Shaping a nanobody against a LuxR family regulator

The target is a LuxR family transcriptional regulator from Rhodospirillales, possibly just one domain of it.

Target sequence: MHQNAAVAASPSGPVAPPPPPRLTPRERQCLSLLGQGLLNKAIAHELGIARVTVDVHIASARRRLGARTREQALVKALRLDLIEVP

The site is largely helical. The target's Val52, Val56 and Ala59 form a nonpolar patch beside Asp55, with positively charged Arg51, Arg62, Arg63 and Arg70 nearby.

Starting nanobody: DVQLVESGGGLVNPGGSLRLSCAASGRSFSDDIMGWFRQAPGKEREFVVAIDWDGRTNDAVSLEGRFTISRDNAKNTVYLQINSLRPEDTAVYYCASLGPIDDSDDDADDYEVYWGQGTLVTVSS

This is the structural model for those sequences.
């Protein structure tokens, strides 16, 4: 077993942790409106898009943040400075 | 256990067409919102198209209707038809399911969400 093939510059070996999450503009808009207290139907109305489109954007944000709920996604996004809630 | 498995990716010439499949297992998905996302190299995963339980579809406006979702509930499978392929469509395509949470009459606006592993579409330049 040869463990000394790795040379400085390369992070070879065990899988590196994933990079920090980045949210799309629509994902950020949906979470910001959630932080203002809007439910998904009201978010859809505010953005002029279908309710189901809000649903999928929030689900995508949940995946990206490792969140089990939309509220947990909101908290994580705020902690990571990915969104602002005015 | 719930599993979503995408297939049908591959190399295609510009202007071509491709049909992706997402086979779902572990339960019925007829009540789920099903969707497709994609992630191009170095970019964020982006929404492509979704279909709800009533068969109503919603797509990203920037895709100009080139992407059509359909579902076959008897096979627990959703499809993505991609037409007029362009090099910028090169991406890993992911299937997602948003399942309703139990039979509560309250709409909590949350879902059980599952993701597939992705299938690569490469459009030659």
């Amino acid at each position: 077993m040869h463990q000394n093939a790795a040379v400085a510059a390369s992070p070879s070996g065990p899988v590196a942790p994933p990079p920090p999450p980045r949210l799309t503009p629509r994902e950020r808009q949906c979470l910001s409106l959630l932080g203002q207290g809007l439910l998904n139907k009201a978010i859809a109305h505010e953005l002029g898009i279908a309710r189901v489109t809000v649903d999928v954007h929030i689900a995508s944000a949940r995946r990206r943040l490792g969140a089990r709920t939309r509220e947990q996604a909101l908290v994580k996004a705020l902690r990571l400075d990915l969104i602002e809630v005015p | 256990d719930v599993q979503l498995v995408e297939s049908g990716g591959g190399l295609v010439n510009p202007g071509g067409s491709l049909r992706l499949s997402c086979a779902a297992s572990g339960r019925s998905f007829s009540d789920d919102i099903m969707g497709w996302f994609r992630q191009a190299p170095g970019k964020e995963r982006e929404f492509v198209v979704a279909i709800d339980w009533d068969g109503r579809t919603n797509d990203a406006v920037s895709l100009e209707g080139r992407f059509t979702i359909s579902r076959d509930n008897a096979k627990n499978t959703v499809y993505l038809q991609i037409n007029s392929l362009r090099p910028e469509d090169t991406a890993v395509y992911y299937c997602a399911s948003l399942g309703p949470i139990d039979d509560s009459d309250d709409d909590a606006d949350d879902y059980e969400v599952y993701w597939g592993q992705g299938t690569l579409v490469t459009v030659s330049s």

Numbering runs sequentially along each chain, without an antibody scheme, and every swap is in the binder. All structures and outcomes here are computed predictions, not laboratory measurements.

Problem: Leu98 in CDR3 rests against the target's Asp55, Val56 and Ala59. What does L98F do?

Solution: The modelled interface deteriorates, so leucine stays. The nanobody docks differently, with the ring against the target's Glu71, Gln72 and Val75, probably because it fits the original spot poorly.

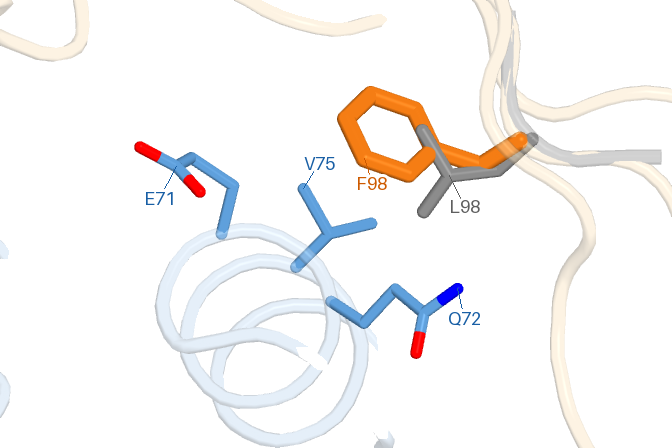
L98F by target Glu71, Gln72 and Val75, with the old binder overlaid on the new pose (old side chain gray, new orange, target blue). Throughout, dashed lines are the polar contacts of just the one model drawn; the text follows the consensus of the predictions, so the two can differ.

Problem: Asn58 in CDR2 leans on the target's Val52. What follows from N58G?

Solution: Computed binding goes up, making this the best design so far. Glycine only grazes the target's Ala50, Val52 and Thr53, but the binder's Ala50 now meets target Val56. Removing the side chain may let this face settle closer.

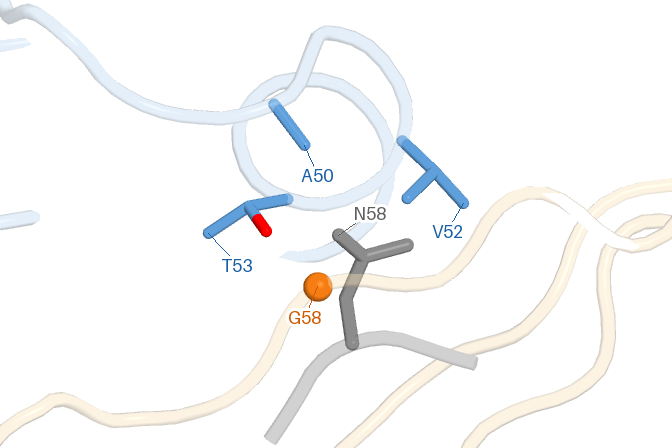
N58G with target Ala50, Val52 and Thr53.

Problem: Asp110 in CDR3 forms a salt bridge with target Arg62, lies against Thr69 and Arg70, and hydrogen-bonds to the latter's backbone, near the target's similarly charged Glu71. How does D110T fare?

Solution: The modelled interaction gets weaker, and aspartate stays. Threonine finds no lasting contact, suggesting that the carboxylate's bonds outweigh any repulsion.

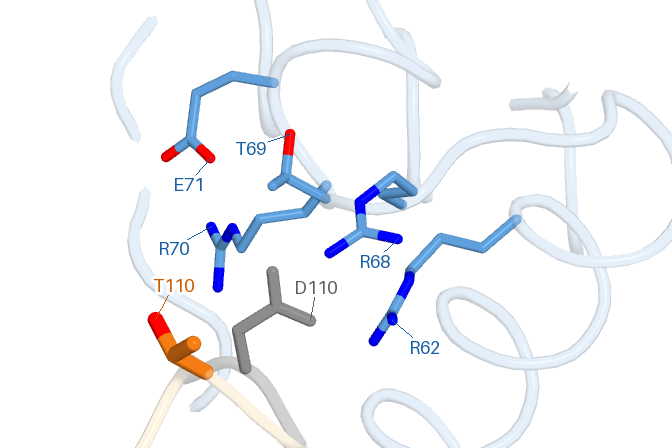
D110T with target Arg62, Thr69, Arg70 and Glu71.

Problem: In CDR3, Ala108's backbone hydrogen-bonds to target Arg51. Tyr111 bonds to target Arg51 and Asp55 and, through its backbone, Arg62. What about A108P with Y111F?

Solution: Computed binding holds level, and neither is kept. Proline loses contact, while phenylalanine retains the backbone bond and still rests on target Asp55. New links, including a salt bridge from binder Asp107 to target Arg70, may offset the lost bonds.

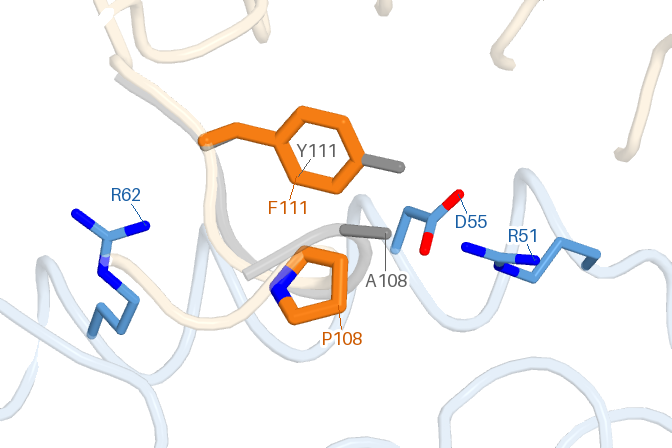
A108P and Y111F with target Arg51, Asp55 and Arg62.

Problem: Ile33 in CDR1 touches target Val52 and Asp55, and Leu98 covers target Asp55, Val56 and Ala59. What happens with I33L and L98T?

Solution: The modelled interface deteriorates sharply, and both are dropped. No reliable arrangement emerges. Poorer nonpolar packing is plausible, but either swap could be responsible.

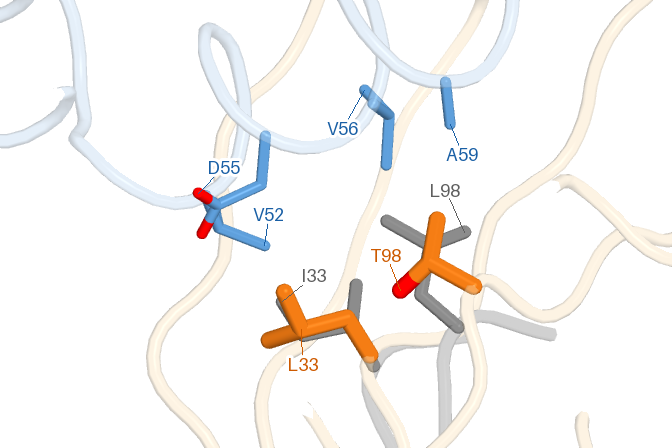
I33L and L98T laid onto the earlier pose, with target Val52, Asp55, Val56 and Ala59.

Problem: The binder's Ala50, in CDR2, sits against target Val56. What comes of A50F?

Solution: Computed binding falls steeply, so alanine remains. The nanobody relocates, placing the ring on target Val75, Leu78 and Arg79. The original space is probably too tight.

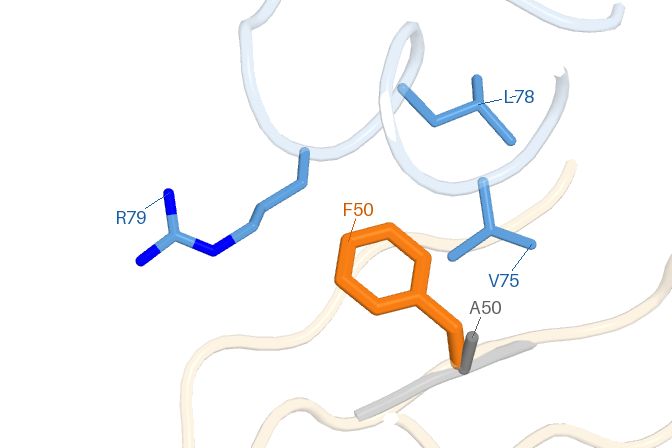
A50F by target Val75, Leu78 and Arg79, with the old binder overlaid on the new pose.

Problem: In CDR3, Asp109 touches target Leu39, hydrogen-bonds with Asn40 and forms salt bridges with Arg51 and Arg70. The binder's Val113 rests on target Ala59. What do D109Q and V113L bring?

Solution: The pair is expected to enhance affinity, and both join N58G in the best design so far. Gln109 keeps only a backbone bond to target Arg70, while binder Asp107 takes over target Leu39 and Asn40. Leu113 reaches target Ser60 and Arg63, bonding to the latter through its backbone. These gains seem to outweigh some packing lost at binder Ala50 and Leu98, though neither swap can be credited alone.

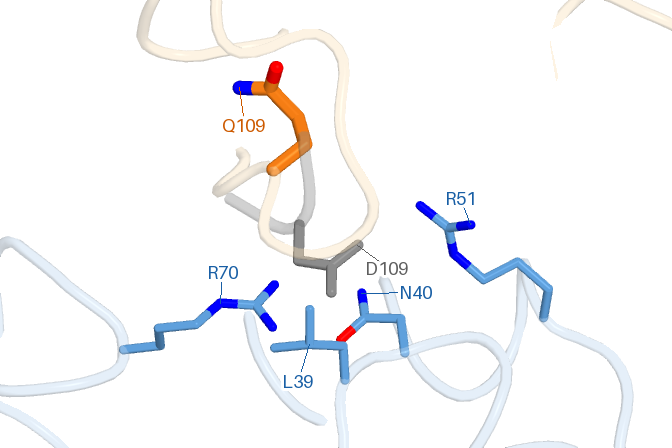
D109Q with target Leu39, Asn40, Arg51 and Arg70.

Problem: Asp52 in CDR2 contacts target Val52, and Leu98 contacts target Val56 and Ala59. How do D52Y and L98Y fare?

Solution: The modelled interaction gets much weaker, and both are discarded. Tyr52 touches target Arg51 and Val52 and hydrogen-bonds to Asp55, and Tyr98 keeps leucine's partners. However, binder Asp107 and Gln109 lose hydrogen bonds, so the added bulk may displace CDR3.

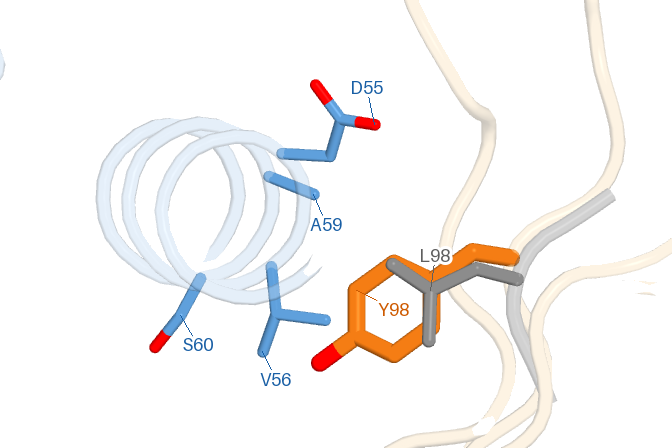
L98Y with target Asp55, Val56, Ala59 and Ser60.

Problem: In CDR2, Ala50 now just brushes target Val52 and Val56, and Asp59 skims target Thr53. What about A50L with D59L?

Solution: Computed binding drops a long way, and neither stays. Leu50 presses on both valines and Leu59 has no regular partner, while binder Ile33, Phe37 and Phe47 lose packing. A larger residue at 50 may prop the surfaces apart.

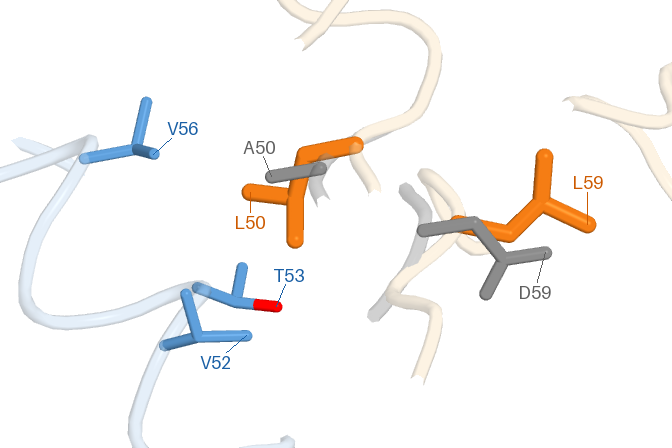
A50L and D59L with target Val52, Thr53 and Val56.

Problem: Ala108 touches and hydrogen-bonds to target Arg70, while Leu113 lies on target Ser60 and Arg63. Where do A108Y and L113D lead?

Solution: The modelled interface deteriorates greatly, and both are set aside. Asp113 forms a salt bridge with target Arg62, and Tyr108 scarcely reaches target Glu71. The nanobody shifts, and contacts lost at framework Phe37, Glu44 and Phe47 likely cost more than the bridge returns.

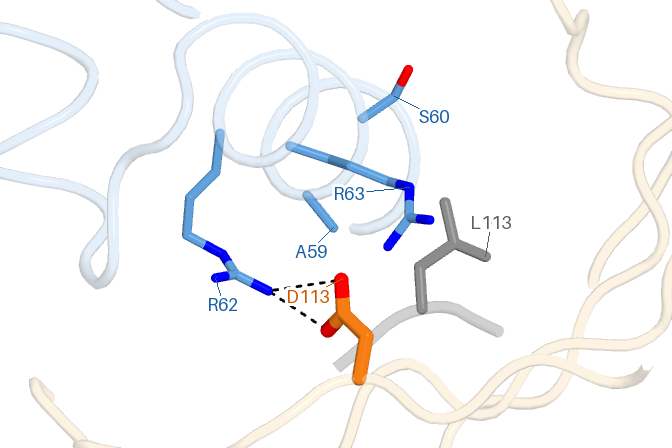
L113D with target Ala59, Ser60, Arg62 and Arg63.

Problem: Gly58 grazes the target's Ala50, Val52 and Thr53, and Leu113 meets target Ser60 and Arg63. What results from G58T with L113E?

Solution: This pair is expected to reduce affinity severely and is dropped. With no dependable docking, contacts cannot explain it, although both swaps replace residues from earlier gains.

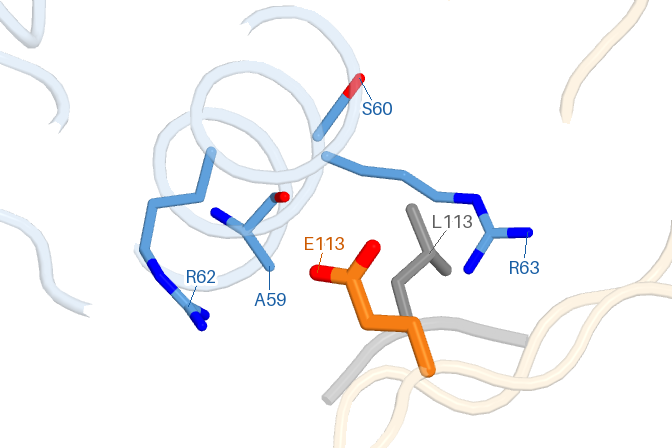
L113E laid onto the earlier pose, with target Ala59, Ser60, Arg62 and Arg63.

Problem: Thr57 in CDR2 lightly touches the target's Ala50 and Val52. What does T57R change?

Solution: Computed binding hardly moves, so threonine stays. Arginine makes the same faint contacts, suggesting a peripheral position.

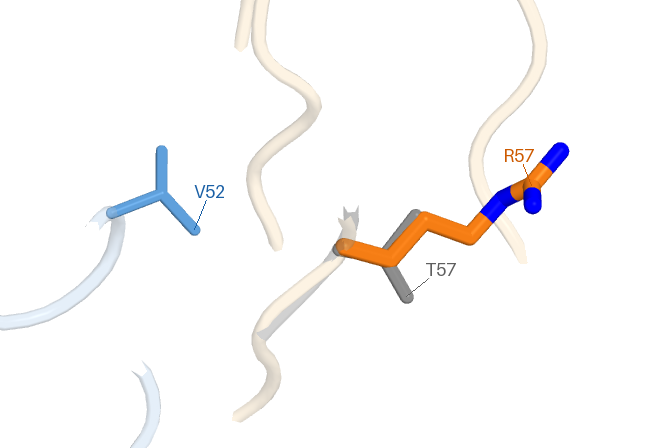
T57R with target Val52.

Problem: Ile101 in CDR3 just reaches target Arg62. How about I101V?

Solution: The modelled interaction is about as strong, and the swap is not adopted. Valine's contact is equally faint. Binder Glu112 gains a salt bridge to target Arg62, perhaps balancing Leu113's lost packing on target Arg63.

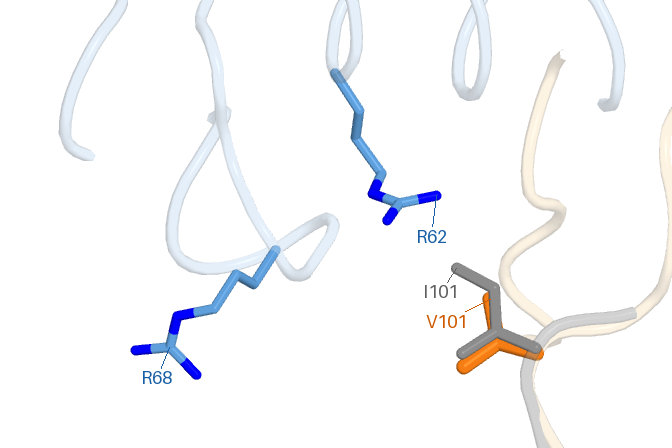
I101V with target Arg62 and Arg68.

Problem: What if that same Ile101, beside target Arg62, turns polar through I101T?

Solution: Computed binding is again steady, and isoleucine remains. Threonine has no persistent contact, and the Glu112 bridge reappears. This side chain apparently contributes little.

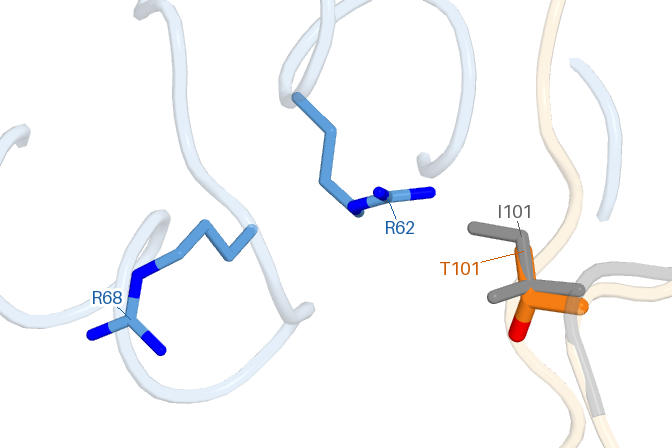
I101T with target Arg62 and Arg68.

Problem: Tyr111 rests on target Asp55 and bonds through its backbone to Arg62, while Leu113 covers target Ser60 and Arg63. What do Y111Q and L113E do?

Solution: Computed binding goes down, and neither is retained. Gln111 touches target Arg62, and Glu113 pairs with target Arg63's charge. The likely cost is a shift that again strips contacts from framework Phe37, Glu44 and Phe47.

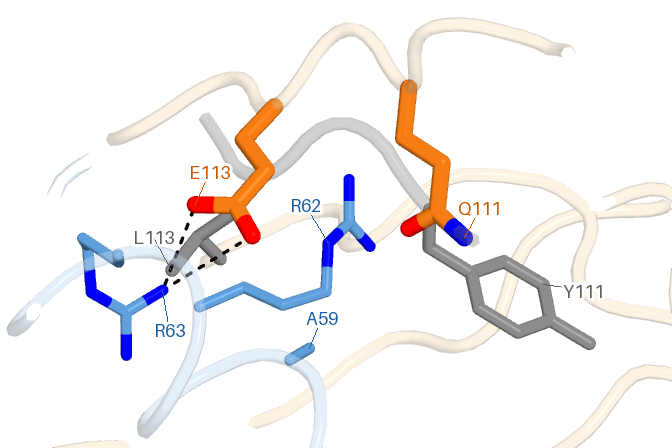
Y111Q and L113E by target Ala59, Arg62 and Arg63, with the old binder overlaid on the new pose.

Problem: Binder Ala50 skims target Val52 and Val56, and Leu113 contacts target Ser60 and Arg63. What follows from A50L with L113F?

Solution: The modelled interaction becomes far weaker, so both go. Leu50 meets target Val52, Thr53 and Val56, and Phe113 meets target Ala59, Ser60 and Arg63, yet binder Ile33, Phe37 and Glu44 lose packing. Crowding at 50 would fit earlier rounds, though Phe113 may contribute.

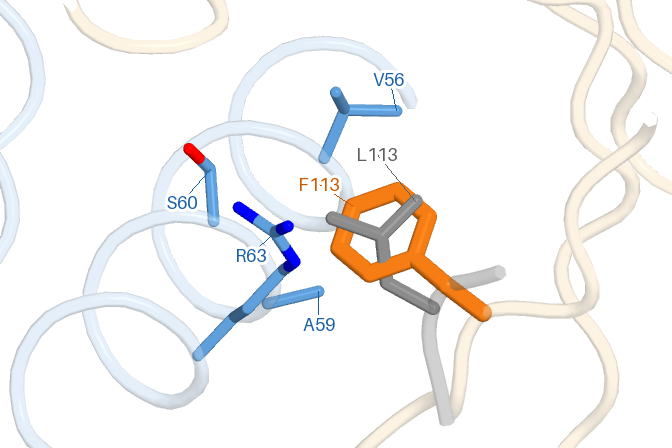
L113F with target Val56, Ala59, Ser60 and Arg63.

Problem: Thr57 brushes the target's Ala50 and Val52, and Tyr111 engages target Asp55 and Arg62. How do T57V and Y111R fare?

Solution: Computed binding is essentially unchanged, and neither is kept. Val57 stays marginal. Arg111 loses the packing but preserves the backbone bond to target Arg62, which may matter more than the ring.

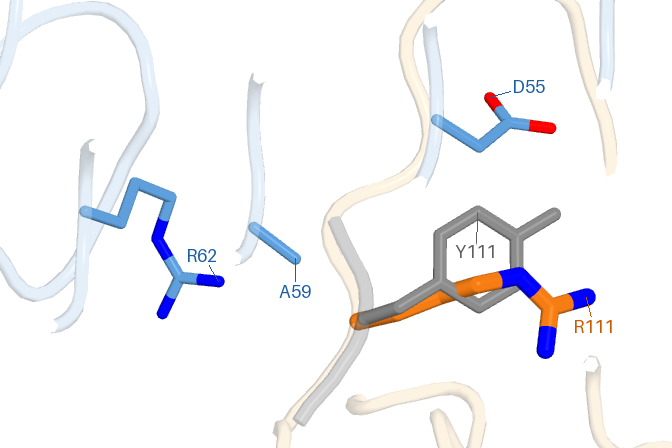
Y111R with target Asp55, Ala59 and Arg62.

Problem: Binder Asp52 touches target Val52. Asp110 nestles against target Arg62, Thr69 and Arg70, now forming its salt bridge with Arg70. What about D52N with D110R?

Solution: The modelled interface deteriorates badly, and both are rejected. No trustworthy arrangement is found. A positive charge among the target's arginines is the likely trouble, though this round does not isolate it.

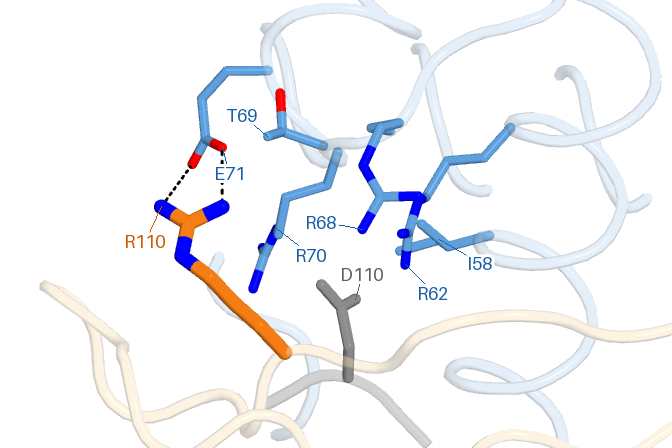
D110R laid out with target Arg62, Arg68, Thr69 and Arg70.

Problem: Ile51 in CDR2 has a glancing contact with target Val52. What does I51V do?

Solution: The modelled interaction stays much the same, and isoleucine is retained. Valine keeps that light touch, so the missing carbon probably matters little. Binder Glu112 again pairs with target Arg62, without evident benefit.

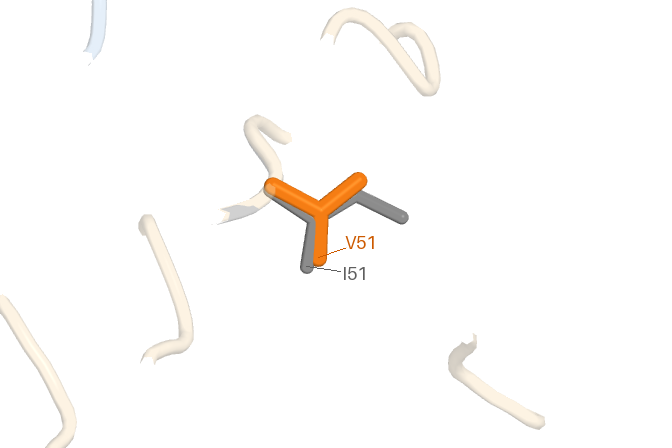
I51V, with no target residue near enough to draw.

The overall best design carries N58G, D109Q and V113L. Its interface is confidently predicted, and its computed binding is far above the start's.

Final nanobody: DVQLVESGGGLVNPGGSLRLSCAASGRSFSDDIMGWFRQAPGKEREFVVAIDWDGRTGDAVSLEGRFTISRDNAKNTVYLQINSLRPEDTAVYYCASLGPIDDSDDDAQDYELYWGQGTLVTVSS

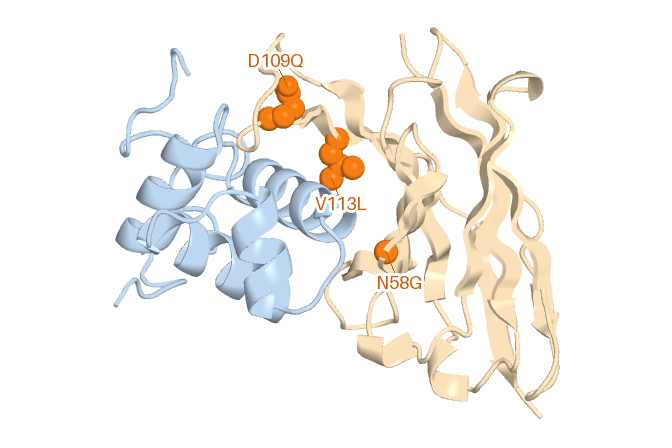
The final complex, target pale blue and binder pale orange, with side chains that differ from the start as orange spheres.

What, then, does this target want? The predictions favor a snug nonpolar face, made of binder Ile33, Phe37, Phe47 and Leu98, over the target helix from Val52 to Ser60. Binder Leu113 and Trp115 extend it to target Arg63, and small residues at binder positions 50 and 58 appear to let it seat. They also favor acids at binder positions 44, 107 and 110 facing the target's arginines, along with backbone hydrogen bonds from CDR3. Binder positions 57 and 101 look tolerant.

The predictions argue against bulk at binder positions 50 and 98 and against removing Asp110. Acids at 113, tried only alongside other swaps, also fare poorly: a new salt bridge seems a bad trade when the framework loses its contacts.